# Binding a nanobody to the acidic helix of an LprI-family protein

The residue to notice at this site is a glutamate on a helix. A second glutamate lies about one turn along, with greasy residues close by. A binder here has to satisfy acid and oil side by side. The target is a lysozyme inhibitor LprI family protein from Xanthomonadaceae, and the sequence shown may be just one domain of it. The binder is a nanobody, numbered straight along its chain rather than by an antibody scheme.

Target sequence: MEANNRDAAVLRPDYQACIAASGGVTPVMQDCIEAEAEFQAGRLASVYAKLLALLSAGNRAALESEQSAWMREKDAACAWNADEEGQGQRLEGNECALQMTASRADTLEKRLQSP

Starting nanobody: QVQLVESGGGLVQPGGSLRLSCAASGSDFSLSSMGWYRQAPGKQRELVAHITVGGLMFYADSVKGRFTISRDNAKNTVYLQMNSLKPEDTAVYYCNEKRRFSRTGDGLTPVKYNSWGQGTQVTVSS

The predicted pose of the binder on its target:
């Protein structure tokens, strides 16, 4: 199986199965997202640490600055206001954070493969 | 900028079915969450169904079990299959597209994108 340039390939089959079994029940879907977000956060932390260990001091500082900026961008992009976006939009905000985290991990993994 | 074009509305008898379609233009449809909202005369616009980027589906209690939202990212289209229609479902149905990020290079960049279609009338009358 080839994980090509289709972005959805980074989320685990377990996540897709969890969402499918949820029946659209919001608390169940939130649990699915939380479990996958924990996995992807761990994946991102692992690849980030590996990349830091390979880089020169200057390049480490640059990556640390990039990561801080990325985190601020994620928080801003995935924020929601219940009054403006309706109730229940917290689920979508959590999915937003999950997707950005997985995408960031993919980006850093590519850099690790071609330092 | 991006236009949403709804179709499939019309007049149907109670118990009948309709399938709404909403076609979007633009290259980032797969990064959008899509929704169907409806507004009856004198009432506020209300959420009917919503499908997220990752395929999570969300329904109003009044339509759960009767309506099904789906998407086809290859066709930039979201659908609403409406079965067992009731007079209370009579409204103008609006397609909504929301995006919180867009693709730039290998990453995602924050945006705030929220777009609405012109609406399609659904009338359920005996």
């Amino acid at each position: 199986m080839e994980a090509n340039n289709r972005d959805a390939a980074v989320l685990r089959p377990d996540y897709q199965a969890c969402i499918a079994a949820s029946g659209g029940v919001t608390p169940v879907m939130q649990d699915c997202i939380e479990a996958e977000a924990e996995f992807q956060a761990g994946r991102l932390a692992s690849v980030y640490a590996k990349l830091l260990a390979l880089l020169s001091a200057g390049n480490r500082a640059a990556l640390e600055s990039e990561q801080s900026a990325w985190m601020r961008e994620k928080d801003a992009a995935c924020a929601w206001n219940a009054d403006e976006e309706g109730q229940g939009q917290r689920l979508e905000g959590n999915e937003c954070a999950l997707q950005m985290t997985a995408s960031r991990a993919d980006t850093l993994e590519k850099r690790l493969q071609s330092p | 900028q991006v236009q949403l074009v709804e179709s499939g509305g019309g007049l149907v008898q109670p118990g009948g079915s309709l399938r709404l379609s909403c076609a979007a233009s633009g290259s980032d449809f797969s990064l959008s969450s899509m929704g169907w909202y409806r507004q009856a005369p004198g009432k506020q616009r209300e959420l009917v169904a919503h499908i997220t980027v990752g395929g999570l589906m969300f329904y109003a209690d009044s339509v759960k079990g009767r309506f099904t939202i789906s998407r086809d990212n290859a066709k930039n289209t979201v659908y609403l299959q409406m079965n067992s229609l009731k007079p209370e479902d009579t409204a103008v149905y609006y397609c909504n597209e929301k995006r919180r990020f867009s693709r730039t290079g290998d990453g995602l960049t924050p945006v705030k994108y929220n777009s609405w279609g012109q609406g399609t009338q659904v009338t359920v009358s005996s």

That glutamate is Glu92 and its neighbor is Glu95. Both the structures and the effects described here were computed from models and interface scores, and nothing was measured. The starting design had no trustworthy modelled pose, so its contacts can't be listed.

## CDR2, the second binding loop

The first variant carried arginine in place of Thr52 and tryptophan in place of Leu56, both in CDR2. Against the running best, here the starting design, the pair was predicted to leave a poorer binder. Neither version had a dependable pose, so the contacts can't explain the loss. The substitutions added a positive charge and a bulky ring together, and their effects can't be separated.

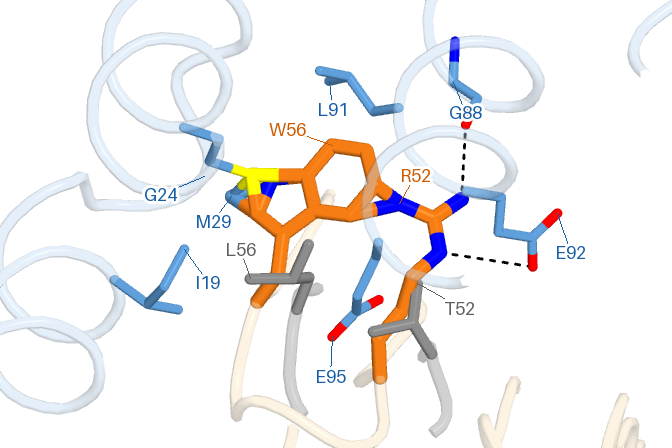
Close-up of arginine at 52 and tryptophan at 56, with the old side chains gray, the new ones orange and target residues, including Ile19, Met29, Leu91, Glu92 and Glu95, blue. Each close-up shows one of several predicted models, with close polar atoms joined by dashes; some don't hold up in repeat predictions, and the text doesn't count them.

Next came lysine in place of Thr52, with asparagine in place of Gly107 in CDR3, the third loop. The predicted binding outcome, with the running best as the point of comparison, was a loss. Again there was no reliable pose to read. Lysine might seem a natural partner for an acidic helix, but this pair gave that idea no support.

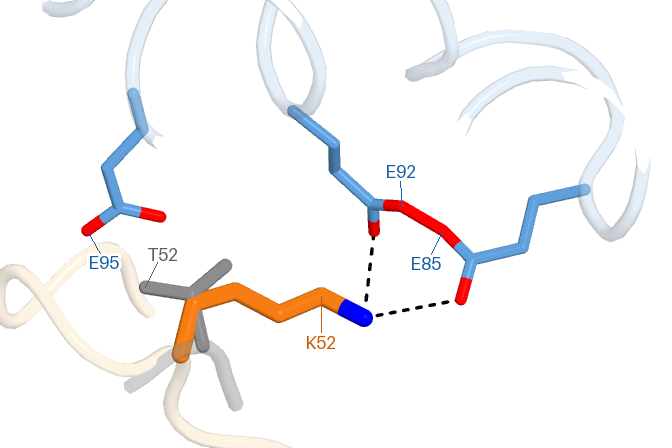
Close-up of lysine in place of Thr52, with target residues Glu85, Glu92 and Glu95.

The next variant had lysine in place of Leu56 and glutamine in place of Phe101 in CDR3. As far as predicted binding to the target went, the pair was detrimental. Both substitutions swapped a greasy side chain for a polar one, which may have cost burial, though without a settled pose that is only an inference.

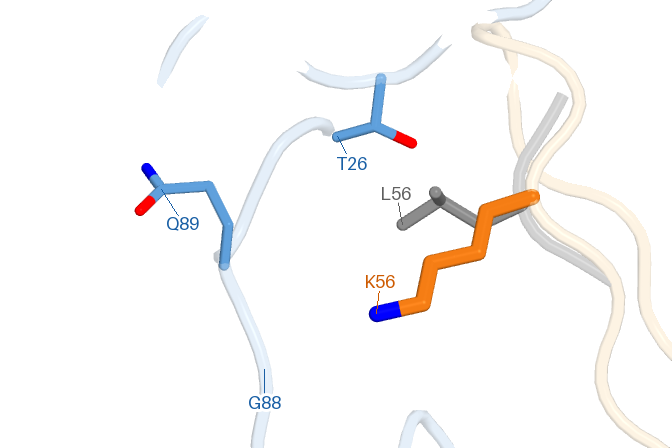
Close-up of lysine in place of Leu56, the old binder laid onto the new pose, with target residues Thr26, Gly88 and Gln89.

Then tyrosine in place of Val53 was looked at, alone. Predicted call: it enhanced binding, and it became the running best. Val53 had no dependable contacts to compare, whereas Tyr53 was modelled against the target's Ala8 and Gln99. The larger aromatic side chain probably offered more surface to both.

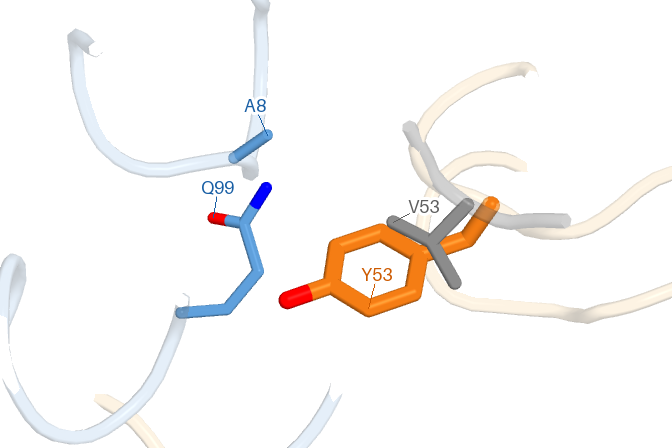
Close-up of tyrosine in place of Val53, with target residues Ala8 and Gln99.

## CDR1 and CDR3 around Glu92

It was glycine in place of Ser33 in CDR1, together with valine in place of Pro110 in CDR3, that was evaluated next, and the result was predicted to be a looser binder than the running best. Before the change, Ser33 only grazed Glu92, while Pro110 lay against Glu73 and Ala77. Afterward the model no longer settled on a pose. Glycine has no side chain to offer Glu92, which may have mattered, but the pair doesn't show which substitution did the harm.

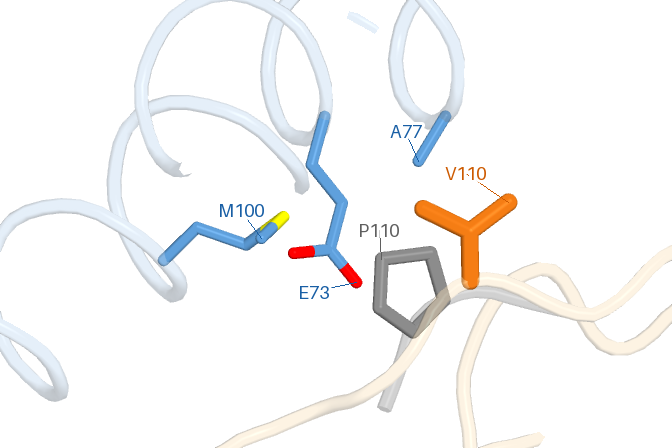
Close-up of valine in place of Pro110, with target residues Glu73, Ala77 and Met100.

The following variant put leucine in place of His50 in CDR2 and tyrosine in place of Arg100 in CDR3. Against the running best, it was predicted to be a better binder by a large margin, and it was carried forward. His50 had hydrogen-bonded to Glu92. Arg100 had reached the backbone of Ala77 and Ala79 and touched Cys96. In the new model Leu50 lay against Gly88 and Glu92, while Tyr100 kept Cys96 and took up a hydrogen bond to Glu92. The binder's Tyr37 and Leu47 also gained contacts, at Gln89 and at Gly88 and Gln89. The likely benefit was more greasy and aromatic surface without giving up a polar link to the acid, but the two substitutions share the credit.

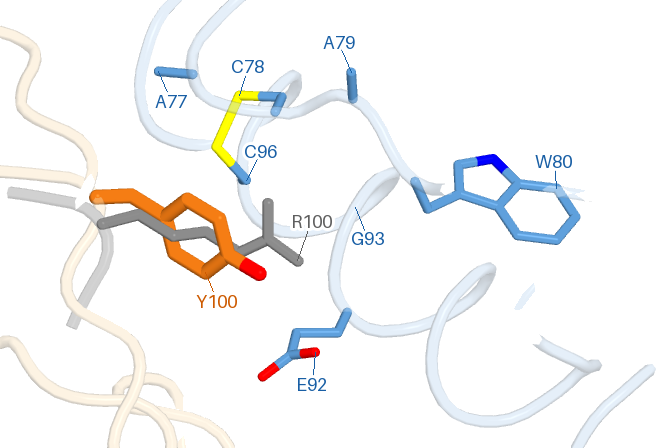
Close-up of tyrosine in place of Arg100, with target residues Ala77, Ala79, Glu92 and Cys96.

## The Gln87–Gly88 stretch and the reach of CDR3

Methionine in place of Phe58 in CDR2 was then combined with serine in place of Arg103 in CDR3. The predicted binding outcome, relative to the running best, was a wash. Phe58 had covered Thr26, Gln87 and Gly88, and methionine kept the last two. Arg103 had formed a salt bridge with Asp7, which serine replaced with a hydrogen bond. Serine is polar enough to stay engaged there, which may be why losing the charge showed no net cost.

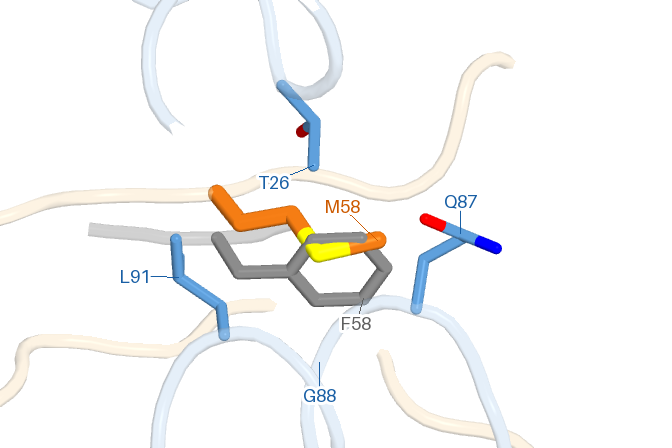
Close-up of methionine in place of Phe58, with target residues Thr26, Gln87, Gly88 and Leu91.

Threonine in place of Gly55, also in CDR2, came next. For predicted binding to the target, it was neutral. Both residues made only marginal contact with Glu95, so there was probably little at stake for this side chain.

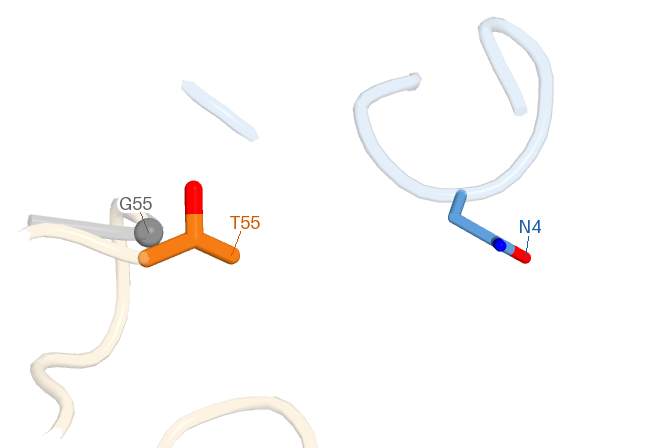
Close-up of threonine in place of Gly55, with target residue Asn4.

Tyrosine in place of Phe101 in CDR3 was looked at next. Predicted call: it did nothing to binding. Both rings rested on Gln99 and Met100, and tyrosine added a hydrogen bond to the backbone of Cys96. Leu31 and Tyr53 of the binder also picked up contacts, at Asp7 and Ala8. The contacts don't explain why these extras brought no gain.

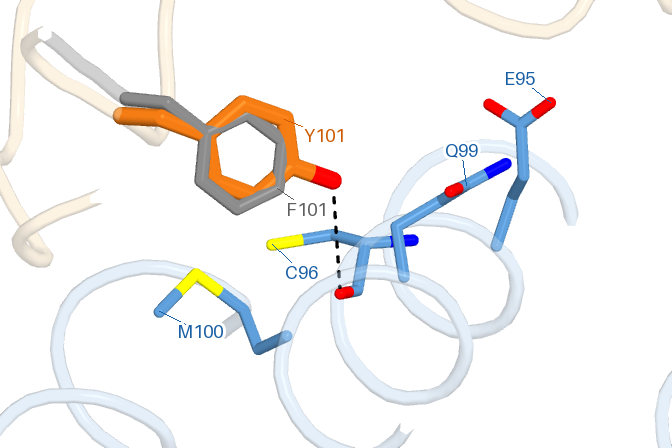
Close-up of tyrosine in place of Phe101, with target residues Glu95, Cys96, Gln99 and Met100.

It was methionine in place of Pro110 that was evaluated next, and the variant was predicted to bind the target as tightly as the running best. Proline had touched Glu73 and Met100. The longer methionine kept both and added Trp70 and Lys74, but Tyr100 lost its hydrogen bond to Glu92. Those changes may have offset each other.

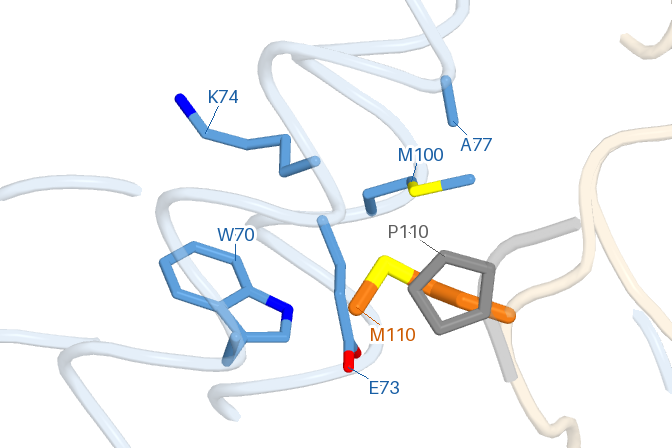
Close-up of methionine in place of Pro110, with target residues Trp70, Glu73, Lys74 and Met100.

## Back to the acid and the CDR2 tip

The next variant had aspartate in place of Leu50 and tyrosine in place of Leu108 in CDR3. Against the running best, it was predicted to be a much poorer binder. Leu50 had lain against Gly88 and Glu92, while Leu108 had only brushed the target's Asp7 and Ser103. The variant had no dependable pose. Aspartate would bring a negative charge toward Glu92, a plausible source of repulsion, though the tyrosine can't be ruled out as a contributor.

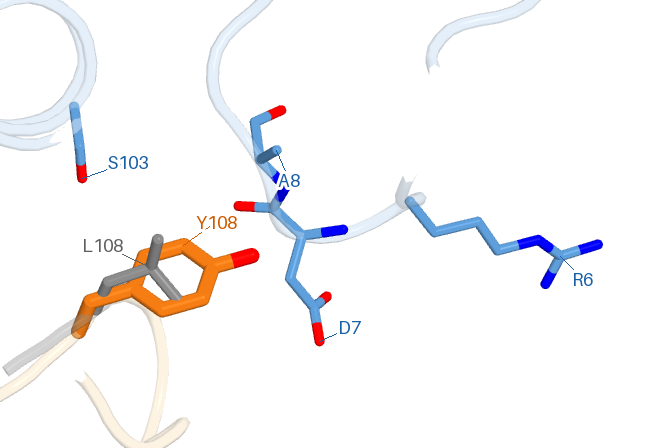
Close-up of tyrosine in place of Leu108, the variant laid onto the earlier design's pose, with target residues Asp7, Ala8 and Ser103.

Phenylalanine in place of Ser30 in CDR1 was then paired with arginine in place of Tyr53. The predicted outcome, beside the running best, was a wash. Position 30 had no lasting target contact before or after. At 53, tyrosine's packing against Gln99 gave way to arginine's hydrogen bond to the same residue, so one kind of contact may have stood in for the other.

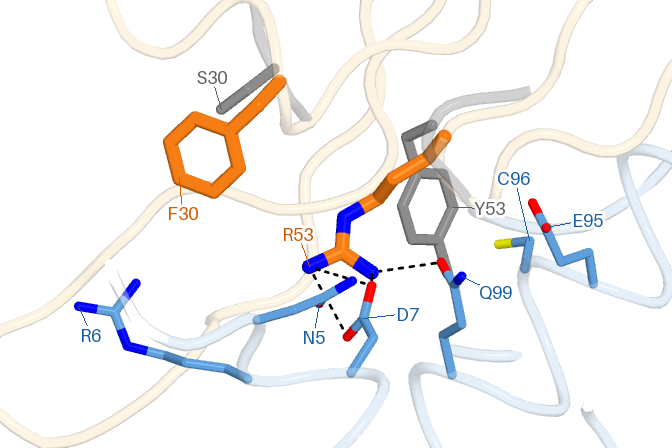
Close-up of arginine in place of Tyr53 and phenylalanine in place of Ser30, with target residues Asp7, Glu95, Cys96 and Gln99.

Histidine in place of Phe58 followed. In terms of predicted binding to the target, it was neutral. Histidine kept all three of phenylalanine's neighbors, Thr26, Gln87 and Gly88, and added a hydrogen bond to Thr26. Leu47 let go of Gly88 and Gln89. Another flat aromatic ring probably filled the space well enough.

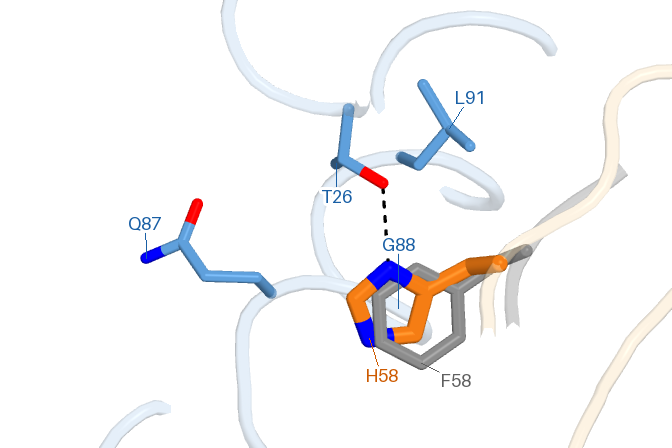
Close-up of histidine in place of Phe58, with target residues Thr26, Gln87, Gly88 and Leu91.

Leucine in place of Phe58 was looked at next. Predicted call: it reduced binding. Leucine held Thr26 and Gln87 but exchanged Gly88 for Leu91, and Ser33 lost its hydrogen bond to Glu92. Leu47 lost its contacts too, but it had also done so in the methionine and histidine variants, which held level. The shorter side chain's failure to cover Gly88 is a likelier reason.

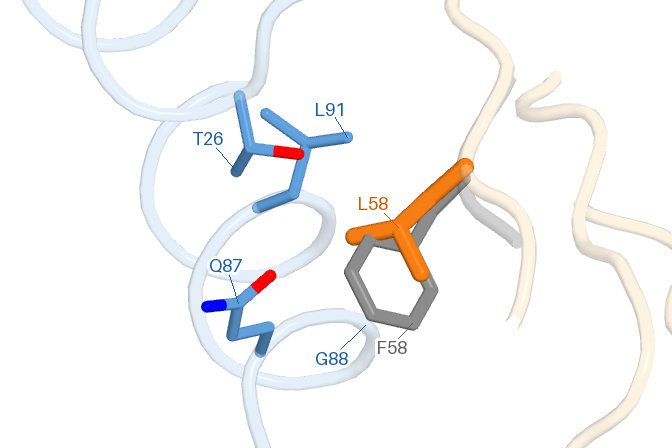
Close-up of leucine in place of Phe58, with target residues Thr26, Gln87, Gly88 and Leu91.

It was isoleucine in place of Tyr53, with valine in place of Pro110, that was evaluated next, and the result was predicted to be a tighter binder of the target than the running best, which it replaced. The pose shifted. Ile53 kept Gln99, added Cys96, and formed backbone hydrogen bonds to Asn5 and Glu95. Val110 held the same neighbors as proline, Glu73 and Met100. Tyr100 lost its contacts with Glu92. A compact, greasy residue may suit the surface by Cys96, but the pair leaves the credit shared.

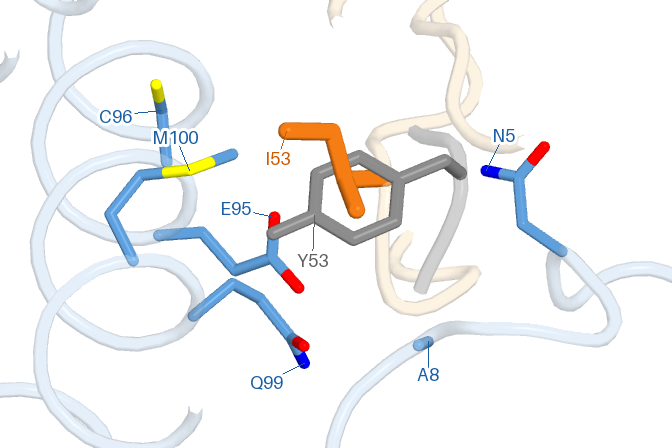
Close-up of isoleucine in place of Tyr53, with target residues Asn5, Glu95, Cys96 and Gln99.

## The finished interface

That last variant was the overall best, predicted to bind far better than the start. It carried Leu50, Ile53, Tyr100 and Val110, and its modelled pose was confident.

Final nanobody: QVQLVESGGGLVQPGGSLRLSCAASGSDFSLSSMGWYRQAPGKQRELVALITIGGLMFYADSVKGRFTISRDNAKNTVYLQMNSLKPEDTAVYYCNEKRYFSRTGDGLTVVKYNSWGQGTQVTVSS

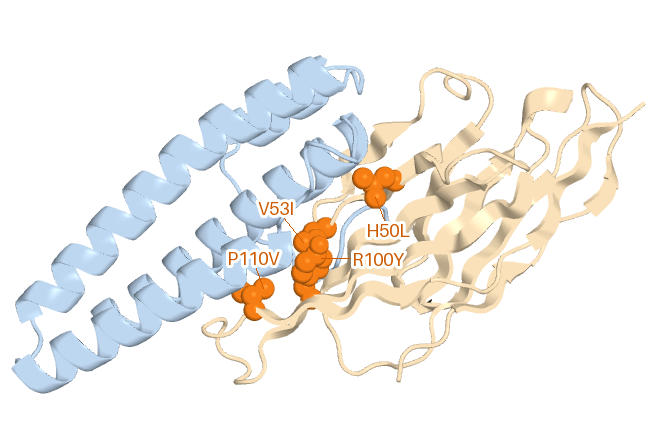
The whole final complex, target pale blue and binder pale orange, with the side chains that differ from the start as orange spheres.

## What this target wants from a binder

The predictions favor a greasy CDR2 framed by a few polar contacts. In the final model Leu56 sat among Ile19, Met29, Ile33 and Leu91, and both replacements tried there, tryptophan and lysine, came in losing pairs. Position 58 wants a side chain that covers Gly88: phenylalanine and histidine did, as did methionine in its pair, while leucine alone fell short. Position 50 favors leucine over aspartate, with the caveat that each was tested alongside another change. Position 53 is more permissive, and its best residue seems to depend on the surrounding pose.

Around the acids, Lys98 formed a salt bridge with Glu92, Ser33 hydrogen-bonded to Glu92, and Thr52 did the same with Glu95. Lys98 was never varied, so its value is inferred. In CDR3, Tyr100 lay against Ala77, Cys96 and Met100, and position 110 accepted proline, methionine or, in the final pair, valine. The predictions advise against placing a negative charge near Glu92, and against assuming that any added positive charge will help: arginine and lysine at 52 both came in losing pairs.